Designing a minibinder against thioesterase PaaD

An arginine on a strand of thioesterase PaaD stood at the heart of this binding site. Arginine can offer a partner a positive charge, hydrogen bonds and a flat surface to lie against, and several more surrounded this one.

Target sequence: MSTGSITAREMFDADQASQALGIEISELAPGSATVTVTVGETMVNGHGITHGGYVFLLADTAFALACNGYEDSAVAARADIRFLRPTRLGDTLTAVATEKARGGRSGIYDVTVRNGNTVVAEFRGDSRTITR

Starting binder, 63 residues: GERLVDEYVVPKSEAREKAAYLLRAPNKGDYVLPYFPPGFKVKRVRIEKLDDDYRKVIVEAER

Modelled complex:
């Protein structure tokens, strides 16, 4: 089987983790992506609050799509997140990834996660293209 | 000899630390470090302005 480059859409379509959670793409272009998820029962802790790992995963999915919108495949080299507000069962979260800088094999992306008009997390990802 | 160049984009506040790390990092071919074919050695790392907020950290290797 060939292991050549794949498109961001092909990468997402094969992403079983994202598909299982119901993550959907609403916008996709080179260097930018918007994804949404509705918080389900398997995503909340005993207090009814979304586990931060799922908020991270949503942001990471947007980041991955944004940086893989070019010819070369890219992987995460570094990521960090600030959790600003809790979210709960039934909330619909939107993550918008925007390229901040790109040069050589590296890119820097910000992802803002919103619940409606309220920012609930800020994420920064550093990408590297794969050349092997 | 042959010369190869790789680059990173980093926030300006992180550029010096990144450059120092890359000078010490072995060229072992993992995807988070500079990867050069066998026989290449890192000789120089330099910082260039990309814009007001970001810098390029440029890694040069030779064999």
């Amino acid at each position: 089987m060939s292991t050549g480059s794949i498109t961001a859409r092909e990468m997402f379509d094969a992403d079983q983790a994202s598909q299982a959670l119901g993550i959907e793409i609403s916008e996709l272009a080179p260097g930018s992506a918007t994804v949404t998820v509705t918080v389900g029962e398997t995503m909340v802790n005993g207090h009814g609050i979304t586990h931060g790992g799922y908020v991270f995963l949503l942001a990471d999915t947007a980041f991955a799509l944004a940086c893989n919108g070019y010819e070369d495949s890219a992987v995460a080299a570094r990521a960090d997140i600030r959790f600003l507000r809790p979210t709960r069962l039934g909330d619909t979260l939107t993550a918008v990834a925007t390229e901040k800088a790109r040069g050589g094999r590296s890119g820097i992306y910000d992802v803002t996660v919103r619940n409606g008009n309220t920012v609930v997390a800020e994420f920064r990802g550093d990408s590297r293209t794969i050349t092997r | 000899g042959e010369r190869l160049v790789d680059e990173y984009v980093v926030p300006k506040s992180e550029a010096r630390e990144k450059a120092a790390y890359l000078l010490r990092a072995p060229n072992k071919g993992d995807y988070v470090l500079p990867y050069f074919p066998p026989g290449f050695k890192v000789k120089r790392v330099r910082i260039e302005k990309l814009d007001d907020d970001y810098r390029k950290v440029i890694v040069e290797a030779e064999r």

Every structure and binding verdict here came from computation rather than experiment.

That arginine was target R128, and the binder's first strand ran past it, contributing D6, E7 and Y8. Farther along, binder V9, P11 and Y54 gathered around target I108. All mutations below were in the binder, each made on the current lead, which was initially the starting design.

The first design was E14W/Y31F. Helix residue E14 had formed a salt bridge with target R78, while Y31 had no stable contact. Predicted binding was reduced, and the binder could not be placed reliably. Losing the charge pair may have mattered, though Y31F changed alongside it.

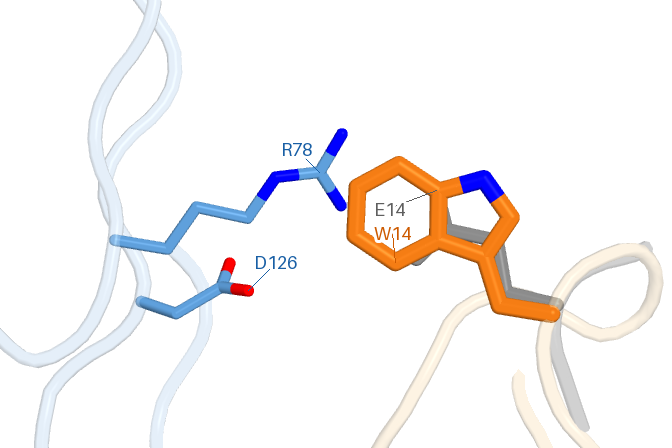
E14W overlaid on the earlier pose near target R78 and D126, with the old side chain gray, the new one orange and target residues blue. Here and below, any dashes link polar atoms that lie close in one sampled model; the text goes by what most predictions agree on, which may be fewer bonds.

F36Y added a hydroxyl to a loop residue that made no lasting contact with the target. The design scored below the current lead. Its position on the target was uncertain, and the contacts offered no explanation.

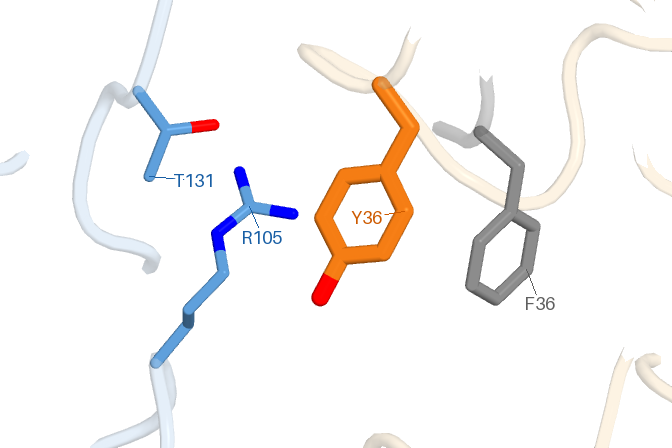
F36Y overlaid on the earlier pose, with target R105 and T131.

Y8L/V9K altered the first strand, where Y8 had rested on target R128 and V9 against target R102, G103, S106 and I108. The pair was predicted to be damaging, and no dependable arrangement emerged. A lysine probably fitted poorly between an isoleucine and an arginine, and leucine lacked a ring to lay against R128.

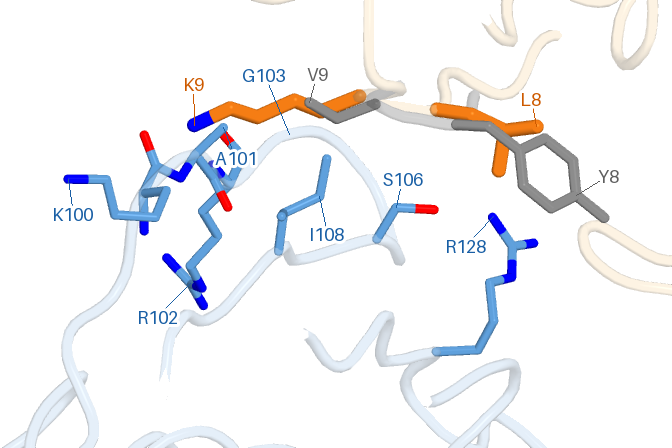
Y8L/V9K overlaid on the earlier pose, with target R102, S106, I108 and R128.

V9I/E14D enlarged the valine beside target I108 and shortened the glutamate paired with target R78. This design was predicted to bind more weakly, with no clear docking position. Both mutations preserved chemical character, so shape or reach may have been the problem.

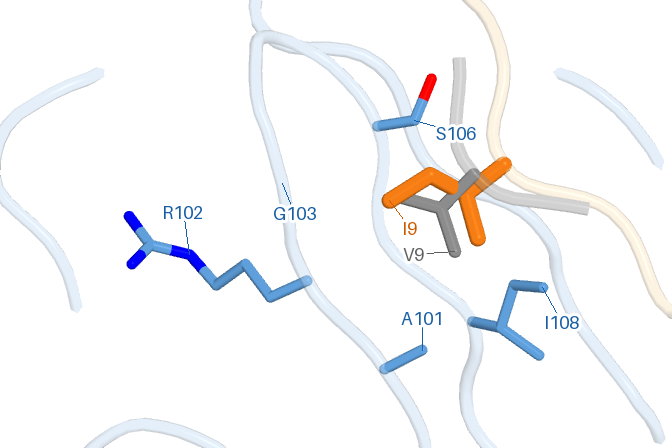
V9I among target R102, G103, S106 and I108.

In D6A/G29N, the aspartate had bridged target R105 and R128, and the loop glycine had no regular partner. Predicted binding fell, and the complex was poorly defined. Removing an acid from between arginines was the likelier cause, although replacing glycine can also strain a loop.

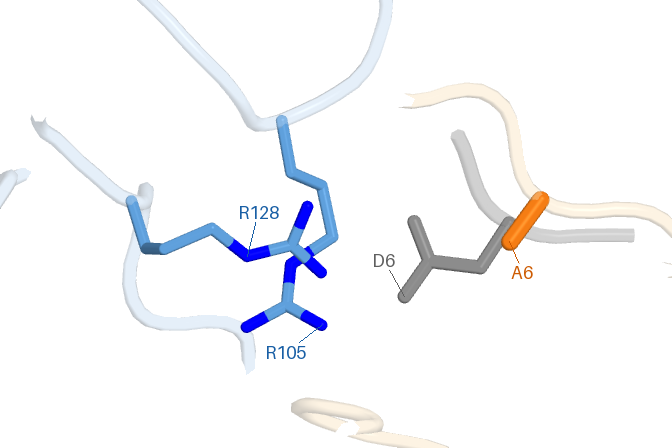
D6A overlaid on the earlier pose, with target R105 and R128.

E14D/Y35E changed the partner of target R78 together with a loop tyrosine that grazed target R105 and R132. It scored below the current lead and gave no trustworthy placement. Adding an acid near arginines was evidently not enough, at least with position 14 shortened.

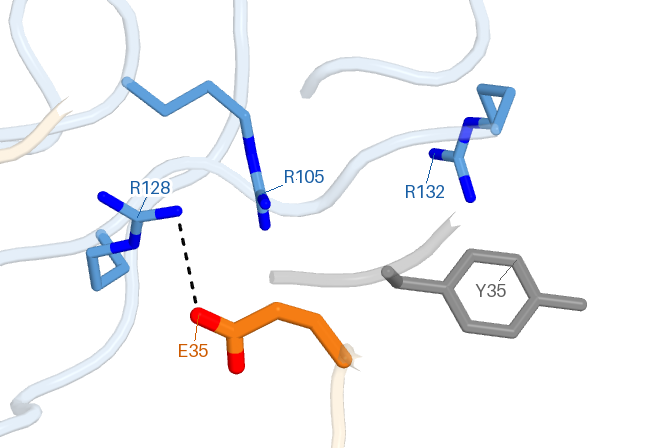
Y35E near target R105, R128 and R132.

Y31F/Y54K paired a mutation at a residue without firm contacts with one on the binder's third strand. Y54 had lain against target K100, A101 and I108 and hydrogen-bonded to target R124. The combination was predicted to be damaging, leaving the binding mode unresolved. Lysine plausibly sacrificed ring packing while bringing positive charge to a basic surface.

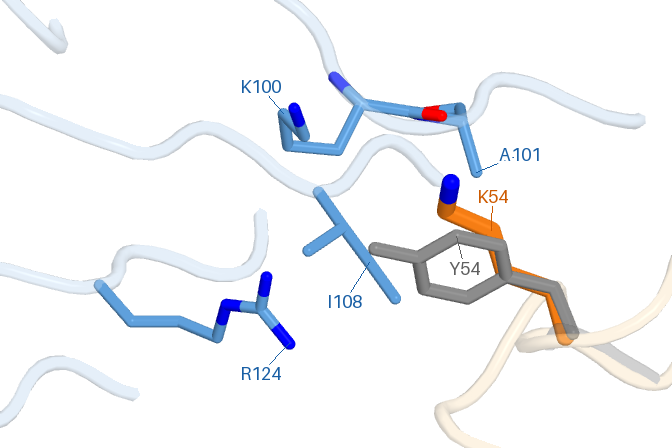
Y54K overlaid on the earlier pose, with target K100, A101, I108 and R124.

V9M/L33D/F36Y replaced the valine lying against target R102, G103, S106 and I108, plus two loop residues with no consistent contacts. Predicted binding improved, and this became the current lead. M9 now reached target A101 and made a backbone hydrogen bond to S106. D33 formed salt bridges with target R105 and R128, while Y36 only brushed R105 and R132. Binder P11 and E14 both gained contact with target R124, though E14 also neared the like-charged D126. Binder Y54 lost target K100 and R124, and binder E7 lost G104. Since F36Y alone had scored lower, the flexible methionine, the new acid or both probably supplied the gain.

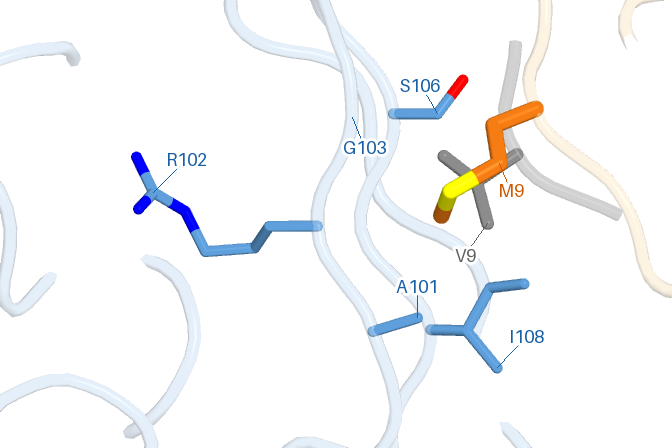
V9M among target A101, R102, G103, S106 and I108.

E14V/Y54R removed the glutamate bridging target R78 and R124 and the tyrosine covering target A101 and I108. Predicted binding dropped sharply, and no credible pose remained. Both mutations made the binder more positive, which likely suited this basic site badly.

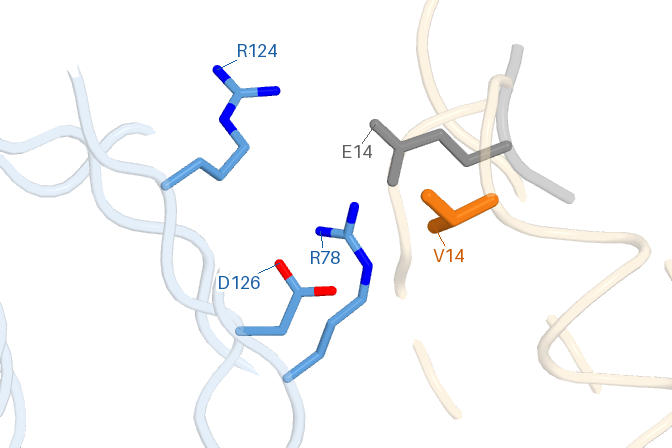
E14V near target R78, R124 and D126.

Y35A trimmed a tyrosine that by now leaned on target R105, I130 and R132 and hydrogen-bonded to R132. It was predicted to be advantageous and was carried forward. A35 kept only a glancing contact with R105, so new contacts did not explain the gain. Perhaps the bulky ring had hindered the loop from settling.

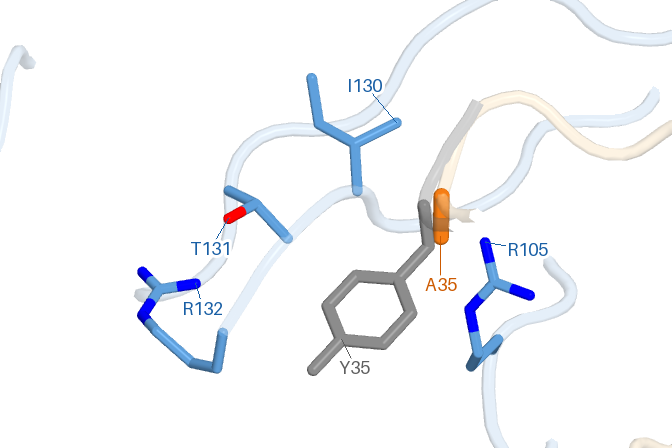
Y35A with target R105, I130, T131 and R132.

Y36D/Y54R changed a tyrosine skimming target R105 and the one on target A101 and I108. The design scored far below the current lead and could not be positioned with confidence. Both large losses so far shared Y54R, which cast suspicion on it without isolating it.

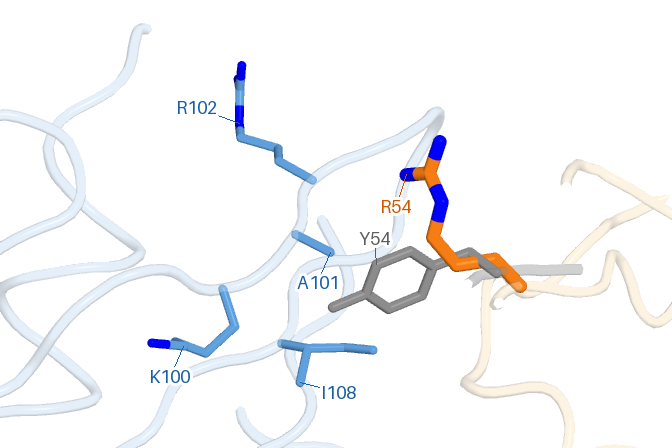
Y54R with target K100, A101, R102 and I108.

In E7N/Y36R, E7 had made a backbone hydrogen bond to target R128, and Y36 had lightly touched target R105. Weaker binding was predicted. N7 kept the backbone bond, and binder P34 and A35 gained contacts with target A77 and I130, respectively. However, R36 pressed against R105, and repulsion between them probably contributed to the loss.

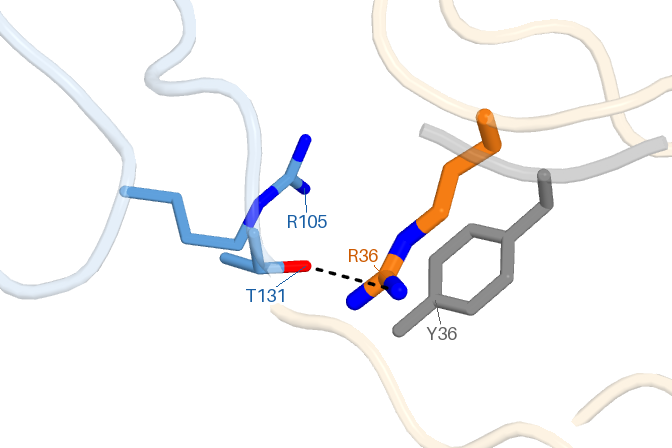
Y36R near target R105 and T131.

Y54V, made alone, shrank the residue spanning target A101 and I108. Predicted binding was reduced. V54 touched only I108, suggesting that it was too small to cover the patch. Binder E17 gained a salt bridge with target R78, but E14 lost its bridge to target R124 and approached the acidic D80, and binder P34 left target V75.

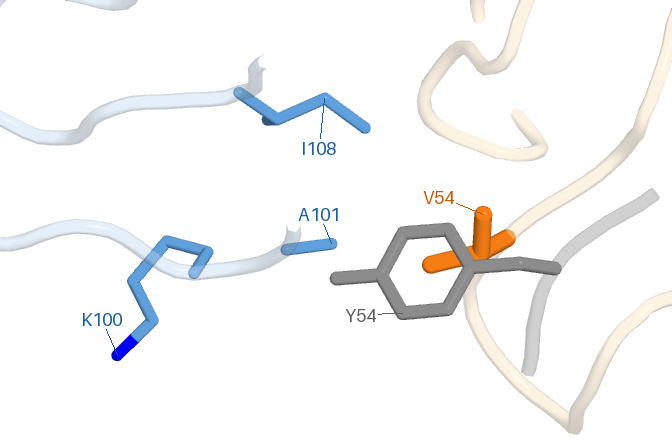
Y54V with target K100, A101 and I108.

D6S/P11A removed the acid paired with target R105 and R128 and the proline resting on target I108 and R124. The pair was predicted to be severely damaging, with no reliable complex. The lost salt bridges, or the lost packing and rigidity of proline, could each have been responsible.

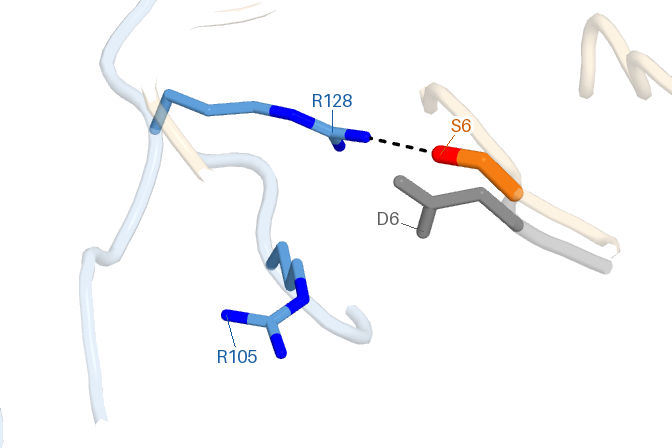
D6S beside target R105 and R128.

E7Y/D51N changed the residue whose backbone bonded to target R128 and a second-strand aspartate with no persistent contact. It scored above the current lead and replaced it. Y7 retained the backbone bond, lay over target G103 and G104, and hydrogen-bonded to the G104 backbone. Glycines leave the main chain exposed, which may suit a flat ring. N51 still had no stable partner, making Y7 the likelier, though unproven, contributor.

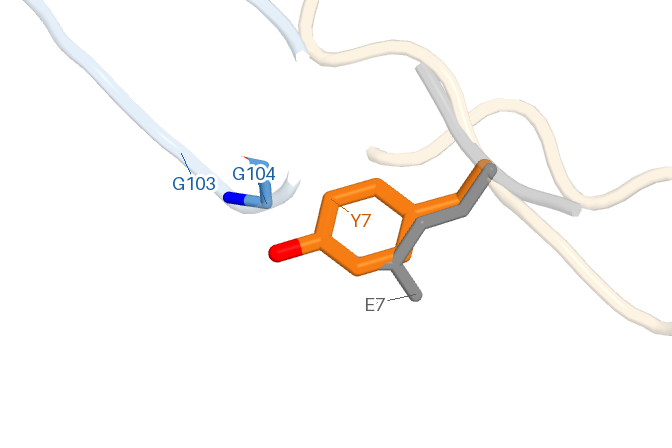
E7Y over target G103 and G104.

P34Q/Y54L replaced the proline on target V75 and the tyrosine on target A101 and I108. This design was predicted to bind more weakly. Q34 met target I130 instead, L54 kept only A101, and binder Y7 lost its packing on target G104. Binder E17 again paired with target R78, while E14 neared D80. Like valine, leucine apparently could not span the patch, although losing the proline may also have counted.

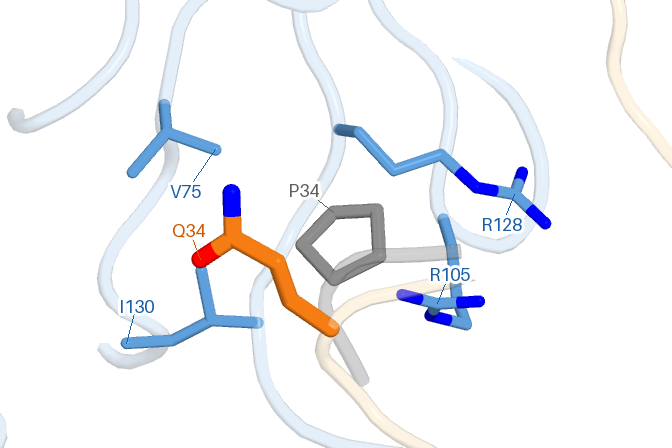
P34Q with target V75, R105, R128 and I130.

L4V/Y8W changed a leucine without sustained contacts and the tyrosine lying on target R128. Predicted binding improved, and both mutations were kept. W8 covered target A77 as well as R128, while V4 just reached R132. Binder E2 gained a salt bridge and A35 a backbone hydrogen bond, both with target R132, and binder Y31 hydrogen-bonded to target R128. The broader ring may have seated the strand better, but the two mutations were not separated.

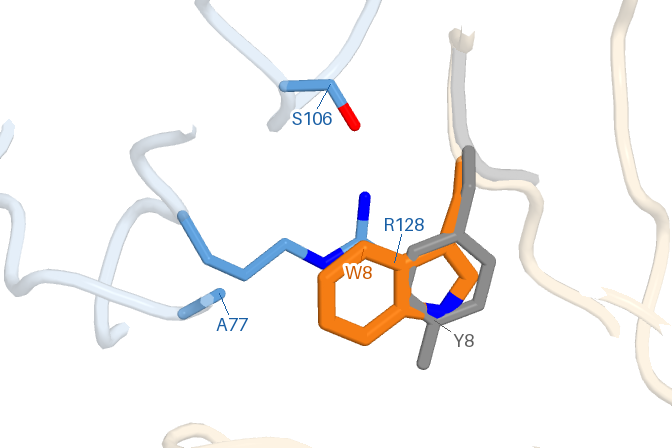
Y8W with target A77, S106 and R128.

That design was the best overall, combining L4V/E7Y/Y8W/V9M/L33D/Y35A/F36Y/D51N. Its predicted binding was far above that of the starting design, and its interface was modelled with confidence.

Final binder: GERVVDYWMVPKSEAREKAAYLLRAPNKGDYVDPAYPPGFKVKRVRIEKLNDDYRKVIVEAER

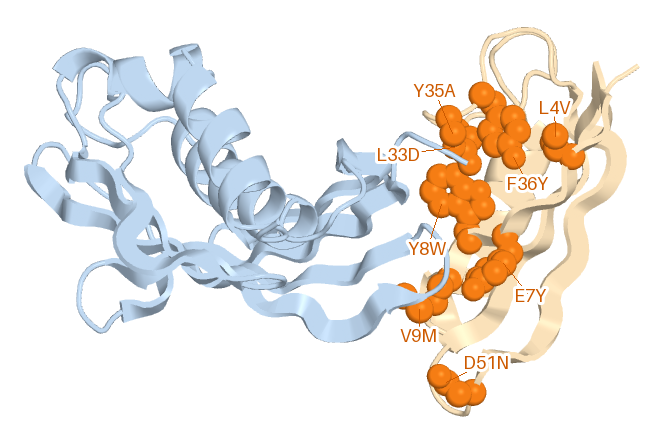
The whole final complex, with the target pale blue, the binder pale orange and side chains that differ from the start as orange spheres.

The predictions favored acids facing the target's arginines: binder D6 and D33 at R105 and R128, E14 at R78 and R124, and E2 at R132. Along the binder's first strand, they favored tyrosine at 7 over the target's glycines, tryptophan at 8 against A77 and R128, and methionine at 9 beside I108, with backbone hydrogen bonds holding the strand in place. Binder P11 and Y54 completed the cover over I108. In the binder's loop, the preferred arrangement had proline at 34 against target V75 and I130, followed by a small residue at 35.

The predictions argued against positive charge at binder positions 9, 36 and 54, against removing the acid at 6, and against shortening or neutralizing the one at 14. Most of these lessons came from combined mutations. The cleanest evidence was for keeping tyrosine rather than valine at 54 and choosing alanine rather than tyrosine at 35.